Scientist: The target is a DUF2750 domain-containing protein from Vibrio caribbeanicus.

Target sequence: MTKLTSDTQANLELFVAETKASQLVWGMRNEEGWLSCDSSEFENSEVMPFWSSEEDAKEHNIEEWADFKVLEIPLDIFVEDWLLTLAEDGVLVGTNWNAQLEGKEVEPQDLAKMYID

Starting minibinder: QAASREVRISRRRAADGGEIVTRIRIRDYPPRRDREYLRAGLSPAERARLDRVEALLEAYRDGPYRRYYATARVLLVSLPDRLDEALAVLDAAQ

Structure prediction before any mutation:
């Protein structure tokens, strides 16, 4: 079981803290591309989920998501390249969704600000 | 170019008791591309702020405050709405 809970704000704060500590972000990809899904909060919006630990991401590597692999992204690349591209594409960032796929969907702009002191 | 594969997943009910269905998409996501800022329609004051932001980004391109500069670039996607935030982030990097 993961350390993620139903407190989605706490899971977001954990995402930032753990990625700062490890310098890694974890996403899901198969040979066709990176996983994204429809937003649960905003109509006609796309969200790409990420996790702050490999273990928490691998909890989702089952059923419909078994086709994907959990892959690391260096934090500097995530902030410098990924968040910029996601913002340009209008894609939200899912942060540490729990086993029930509950979690925050944040704008890349707002997430980037959480990494500066 | 994004490739889509539609898969229906039931998520747990939202706080209001509704059931949310999420579709999984597969994106062929390039990690980086060149970016152009939209300058049309900016007021003179907004242009001056954007010019200062661009000068700071160029002056410190390879400097020690990479996250501050990356954050400013992400904020600039939302011109002019988040321009003052971008400038504030870069001023704080000094």
């Amino acid at each position: 079981m993961t350390k993620l809970t139903s407190d989605t704000q706490a899971n977001l704060e954990l995402f930032v803290a753990e990625t700062k500590a490890s310098q890694l972000v974890w996403g899901m990809r198969n040979e066709e591309g990176w996983l994204s899904c429809d937003s649960s909060e905003f109509e006609n919006s796309e969200v790409m989920p990420f996790w702050s630990s490999e273990e928490d991401a691998k909890e989702h590597n089952i059923e419909e998501w078994a086709d994907f692999k959990v892959l690391e992204i260096p934090l500097d690349i995530f902030v410098e390249d990924w968040l910029l591209t996601l913002a340009e594409d209008g894609v939200l960032v899912g942060t540490n969704w729990n086993a029930q796929l509950e979690g925050k969907e944040v704008e890349p702009q707002d997430l980037a600000k959480m990494y500066i002191d | 170019q994004a490739a889509s594969r539609e898969v229906r997943i039931s998520r747990r009910r939202a706080a209001d008791g509704g059931e949310i269905v999420t579709r999984i998409r597969i994106r062929d996501y390039p990690p980086r591309r060149d970016r152009e800022y939209l300058r049309a329609g900016l007021s003179p004051a907004e242009r001056a702020r954007l010019d200062r932001v661009e000068a700071l980004l160029e002056a410190y391109r390879d400097g020690p405050y990479r996250r501050y500069y990356a954050t400013a670039r992400v904020l600039l996607v939302s011109l002019p709405d988040r321009l003052d935030e971008a400038l504030a982030v870069l001023d704080a990097a000094q």

Colleague: All structures and binding effects here are inferred by computation, not measured.

Scientist: What do the binder edits p.Thr22Lys, p.Arg27Leu and p.Asp28Arg do in the first round?

Colleague: Predicted binding is about unchanged, so the starting design remains the running best. Leu27 keeps the backbone pairing with target Trp34 but loses arginine's salt bridges to target Glu46 and Asp89. Lys22, on the same strand, gains one to target Glu105, which may compensate. Arg28 only grazes the target.

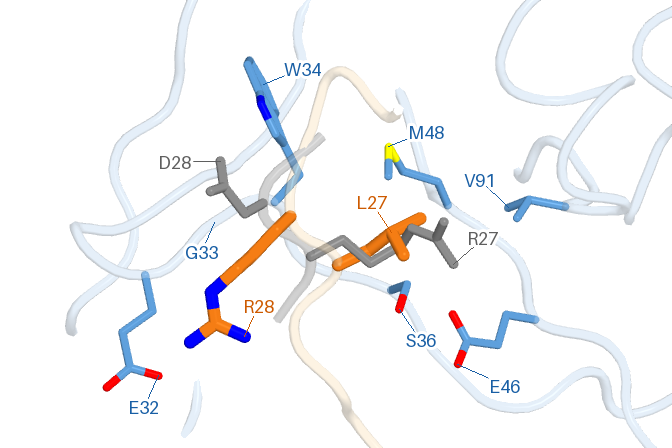
The p.Arg27Leu and p.Asp28Arg edits near target Glu32, Trp34 and Glu46, with old side chains gray, new ones orange and target residues blue. In every panel, a dashed line is a polar contact in that particular model; the description keeps to bonds found in a majority of the models.

Scientist: What about p.Arg35Ser, p.Tyr68Leu and p.Arg82Gln?

Colleague: They are strongly disfavored by the calculation, which yields no reliable complex. In the running best, Arg35 pairs with target Glu88, Arg82 with target Glu107 and Asp110, and Tyr68 rests on target Ile116. Removing positive charges that face an acidic surface is a plausible cause.

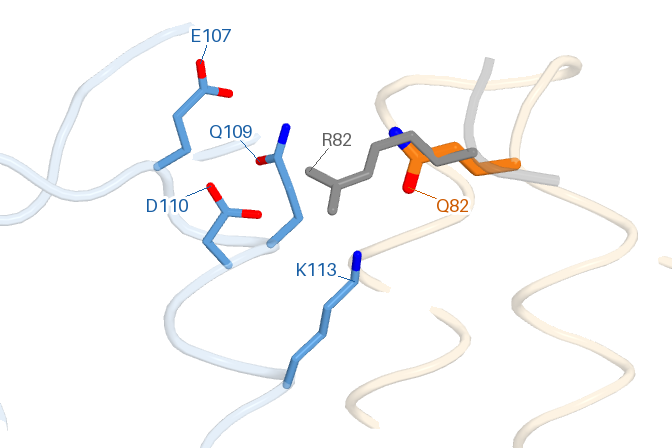
The p.Arg82Gln edit near target Glu107, Asp110 and Lys113.

Scientist: And p.Thr22Ala, p.Ala70Ile and p.Thr71Ser?

Colleague: That variant is a poorer predicted binder. Ala22 lets go of target Cys37, while Ile70 touches the same residues as alanine did. On the second helix, Ser71 loses threonine's hydrogen bond to the backbone of target Ala112 and its contact with target Lys113. The smaller side chains may leave gaps.

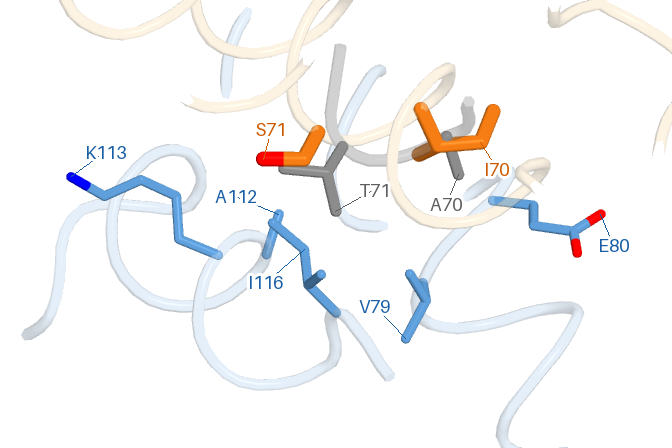
The p.Thr71Ser and p.Ala70Ile edits near target Val79, Glu80, Ala112 and Ile116.

Scientist: How do p.Arg33His and p.Arg82Glu fare?

Colleague: Together they are predicted to weaken binding. His33 gains a contact with target Asp81, but Glu82, on the third helix, loses the salt bridges to target Glu107 and Asp110. Those acids probably repel it, even though it could in principle complement nearby target Lys113.

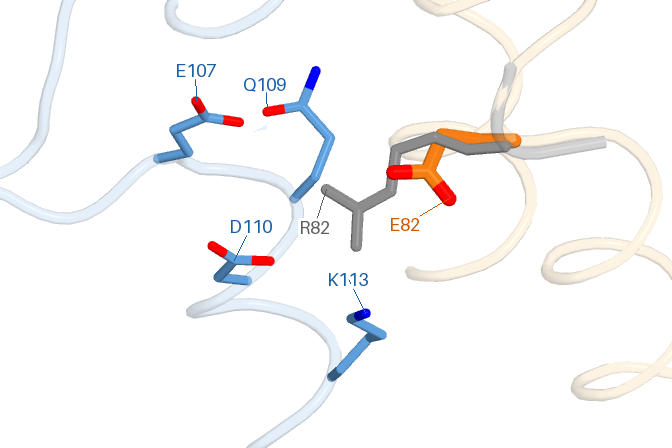
The p.Arg82Glu edit near target Glu107, Asp110 and Lys113.

Scientist: What happens with p.Tyr29Asn, p.Thr71Glu and p.Leu75Ser?

Colleague: Predicted binding weakens sharply, and the binder's placement becomes uncertain. In the running best, loop residue Tyr29 lies against target Met48, Trp82 and Leu86, Thr71 against target Ala112 and Ile116, and Leu75 against target Gln109 and Lys113. More polar replacements probably cover these surfaces badly.

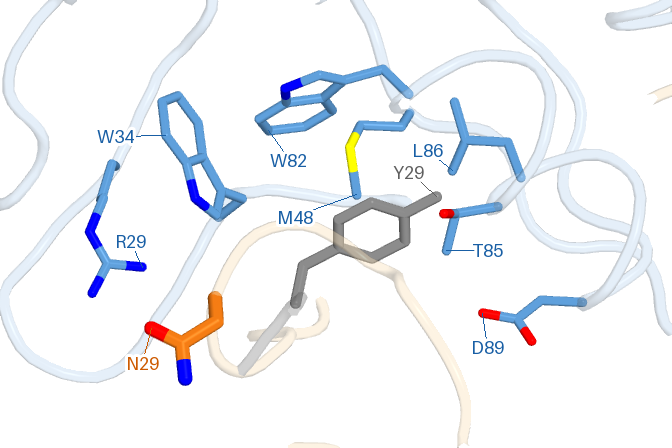
The p.Tyr29Asn edit near target Met48, Trp82, Thr85 and Leu86.

Scientist: Suppose the round combines p.Arg25Gln, p.Tyr29Lys and p.Arg73Pro.

Colleague: The result is a much poorer predicted binder, with no dependable docking. Gln25 cannot make arginine's salt bridges to target Asp38 and Glu46, and Lys29 brings charge to a largely nonpolar patch. Arg73 hardly contacts the target, but proline could disrupt its helix. Any of these might be responsible.

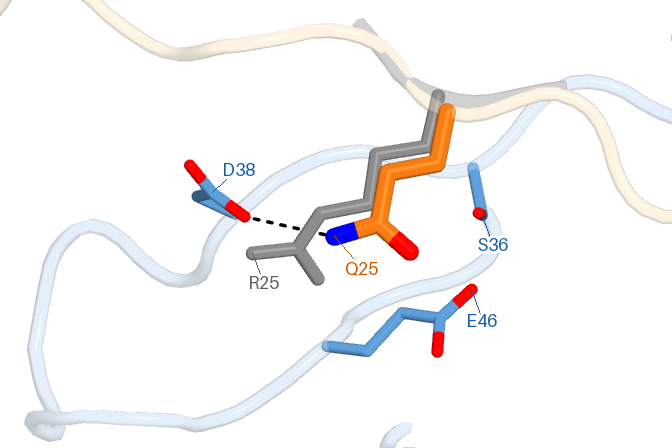
The p.Arg25Gln edit near target Ser36, Asp38 and Glu46.

Scientist: Then p.Ile24Ser, p.Arg33His and p.Glu85Lys?

Colleague: The calculation disfavors them and leaves the binding mode unresolved. Serine is small and polar for a spot where Ile24 meets target Leu35, Trp65 and Phe68. Lys85 would also put a like charge beside target Lys113, which Glu85 pairs with.

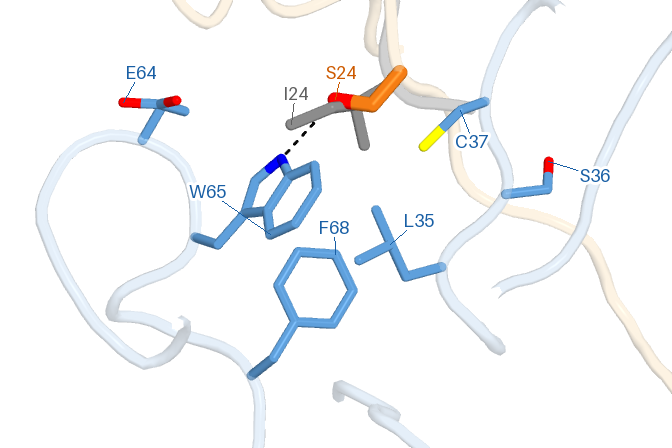
The p.Ile24Ser edit near target Leu35, Trp65 and Phe68.

Scientist: What comes of p.Arg11His, p.Ile26Ser and p.Val74Gln?

Colleague: They are predicted to weaken binding. His11 loses arginine's links to target Ser40, Leu101 and Glu105. Ser26 and Gln74 each gain a hydrogen bond, but the former leaves target Phe68 and the latter target Pro108 and Gln109. The new polar bonds apparently cannot repay the losses.

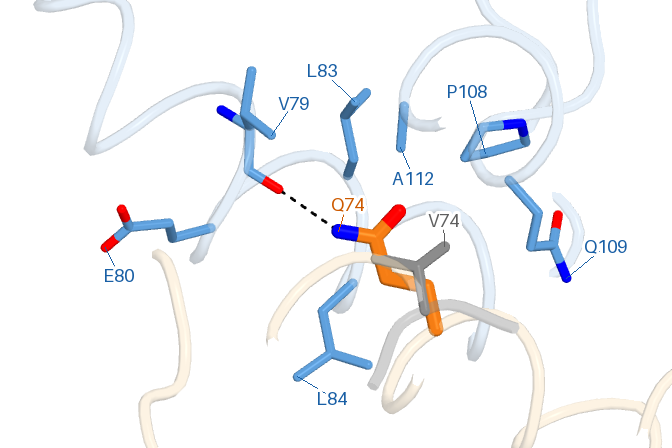
The p.Val74Gln edit near target Val79, Leu83, Leu84 and Pro108.

Scientist: How about p.Ile9Val with p.Ile20Arg?

Colleague: The calculation is essentially indifferent, and the starting design stays the running best. On the first strand, Val9 gives up isoleucine's contacts with target Trp65 and Leu101. Arg20 reaches further than isoleucine and hydrogen-bonds to target Ser40 and the Leu101 backbone, perhaps balancing that.

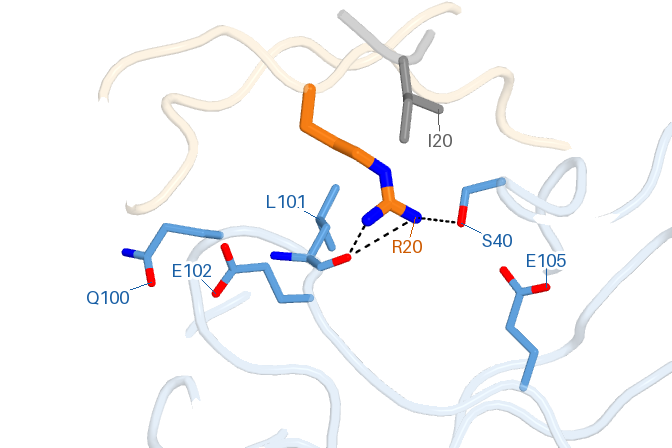
The p.Ile20Arg edit near target Ser40 and Leu101, with the old binder laid onto the new pose.

Scientist: What do p.Ile24Leu and p.Pro30Tyr do?

Colleague: They are predicted to strengthen binding, and both carry forward into a new running best. Leu24 still meets target Leu35 and Trp65, but exchanges target Phe68 for Glu64. Position 30 makes no lasting contact before or after. Leucine's branching may fit better, though the contacts don't clearly explain the gain. The first strand also changes partners, but it does so in disfavored variants too.

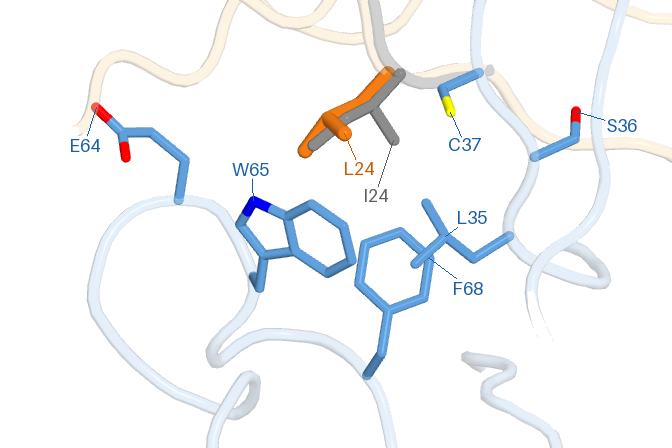
The p.Ile24Leu edit near target Leu35, Glu64, Trp65 and Phe68.

Scientist: From there, what about p.Leu24Ile, p.Arg33Met and p.Arg35Tyr?

Colleague: These are heavily disfavored by the calculation, with no trustworthy arrangement of the chains. Isoleucine at 24 allows docking in the starting design, so suspicion falls on the loop. There Arg33 now pairs with target Asp81 and Arg35 touches target Glu88, and both edits remove charge that suits those acids.

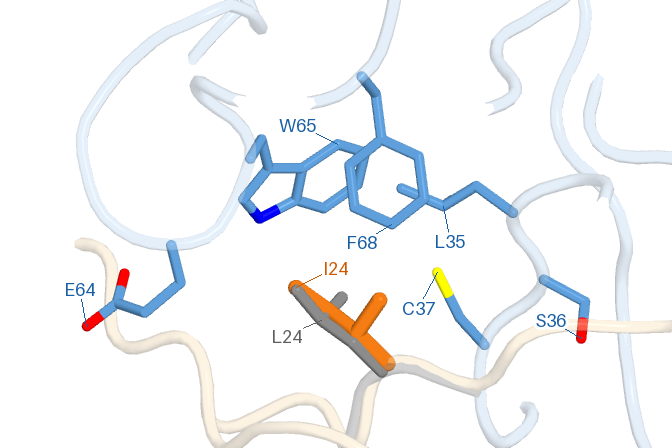
The p.Leu24Ile edit near target Leu35, Trp65 and Phe68.

Scientist: And p.Arg12Leu with p.Arg82Tyr?

Colleague: That is a far poorer predicted binder, and its position on the target is unclear. In the running best, Arg12 hydrogen-bonds to target His60 and the Ala99 backbone, which leucine's side chain cannot do. Tyr82 cannot keep the salt bridges to target Glu107 and Asp110. The two effects can't be separated.

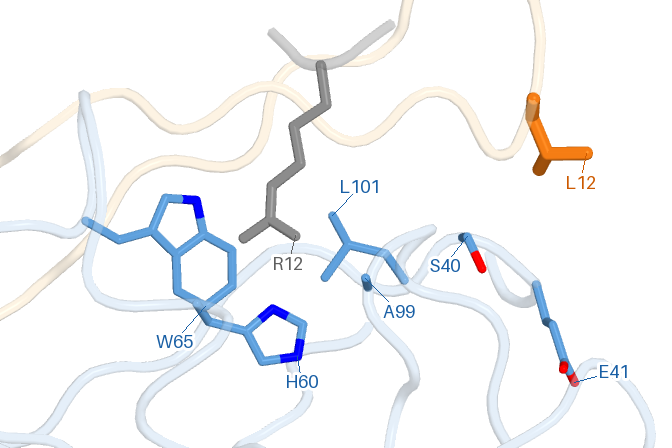
The p.Arg12Leu edit near target His60, Ala99 and Leu101, with the variant laid onto the earlier design's pose.

Scientist: What follows from p.Tyr30Ser, p.Arg32Pro and p.Thr71Val?

Colleague: The calculation strongly favors them, and all three join the running best. Ser30 takes over the backbone hydrogen bond to target Thr85 from position 32, where proline now sits against target Asp81 and Leu84 and may stiffen the loop. Val71 loses threonine's hydrogen bond but keeps its contacts with target Ala112, Lys113 and Ile116. Since serine and glutamate there appear in disfavored variants, a nonpolar branched side chain may suit the site, though no single edit can be credited.

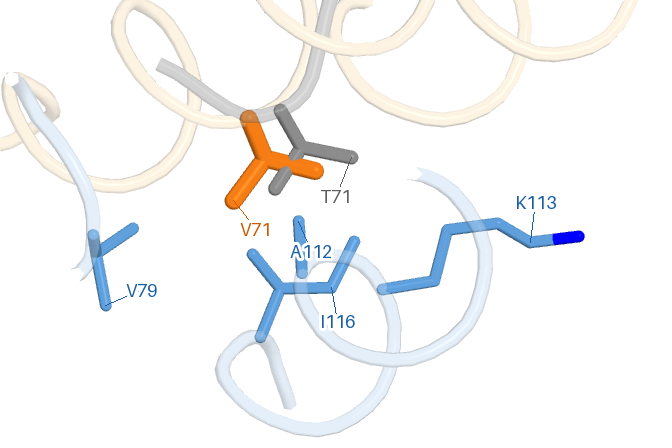
The p.Thr71Val edit near target Ala112, Lys113 and Ile116.

Scientist: How does the pair p.Ile26Val and p.Tyr68His compare?

Colleague: It makes a poorer predicted binder. Val26 still touches target Glu32, Gly33 and Phe68, and His68 still touches target Ile116. The partners are unchanged, so the cause is uncertain, although smaller side chains may cover them less fully.

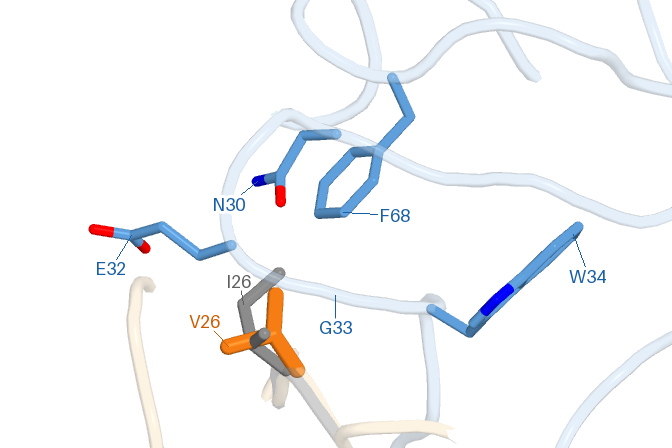
The p.Ile26Val edit near target Glu32, Gly33 and Phe68.

Scientist: And p.Ile26Val and p.Tyr68His together with p.Val77Ala?

Colleague: Binding is predicted to be much weaker than for the running best. Only Ala77 differs from the previous round, which points to it for the extra loss. It still meets target Ala87 and Glu88, but presumably buries less surface than valine. Elsewhere, binder Ile20 loses contact with target Gln100, and binder Arg27 with target Val91.

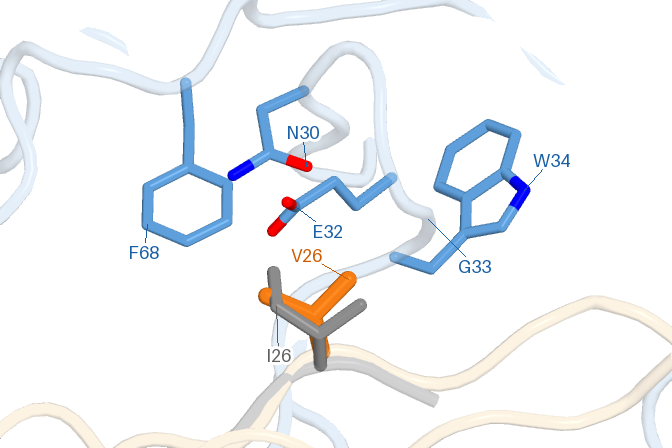
The p.Ile26Val edit near target Gly33, Trp34 and Phe68.

Scientist: What about p.Arg5Leu, p.Ile26Val and p.Tyr68Phe?

Colleague: The calculation disfavors them by a wide margin. Leu5 loses arginine's salt bridge to target Glu32, and Val26 no longer reaches target Phe68, while the binder's own Phe68 stays on target Ile116. Binder Ser4 and Arg8 also lose hydrogen bonds, suggesting that the first strand loosens.

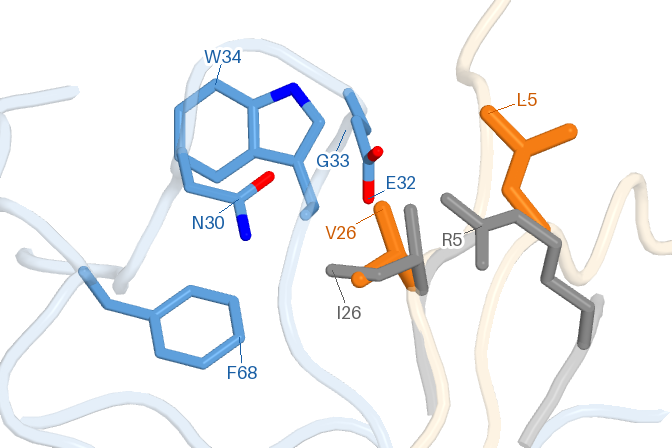
The p.Ile26Val and p.Arg5Leu edits near target Glu32, Gly33 and Phe68.

Scientist: Which design comes out best overall?

Colleague: The one carrying p.Ile24Leu, p.Pro30Ser, p.Arg32Pro and p.Thr71Val relative to the start. It is a far better predicted binder, with a confidently modelled interface.

Final sequence: QAASREVRISRRRAADGGEIVTRLRIRDYSPPRDREYLRAGLSPAERARLDRVEALLEAYRDGPYRRYYAVARVLLVSLPDRLDEALAVLDAAQ

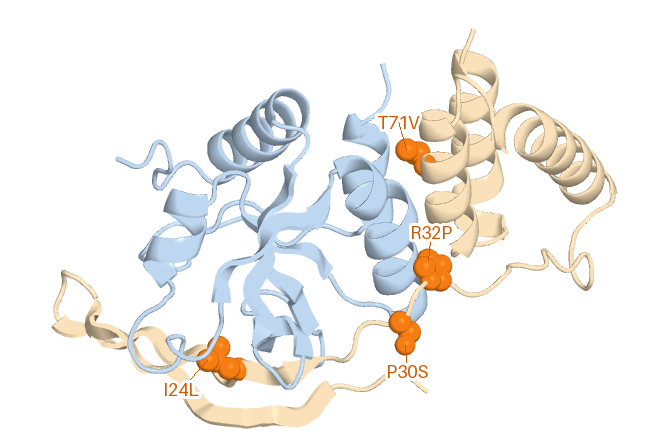
The whole final complex, with the target pale blue, the binder pale orange and side chains that differ from the start as orange spheres.

Scientist: So what does this target want from a binder?

Colleague: The predictions favor a strand whose backbone, at binder positions 23, 25 and 27, pairs with target Asp38, Ser36 and Trp34. Between those positions, leucine at 24 and isoleucine at 26 cover target Leu35, Trp65 and Phe68. In the following loop they favor Tyr29 against target Trp82, with Ser30 and Pro32 beside target Thr85 and Leu84. On the second helix, they favor valines at 71, 74 and 77, along with Tyr68 and Leu75, against target residues such as Leu83, Ala87, Ala112 and Ile116.

Around this packing, they favor arginines at binder positions 5, 25, 35 and 82 facing target acids, Arg12 by target His60, and Glu85 opposite target Lys113. Most of this evidence comes from combined edits, but the predictions argue against shrinking the packing residues, making them more polar, or removing or reversing those charges.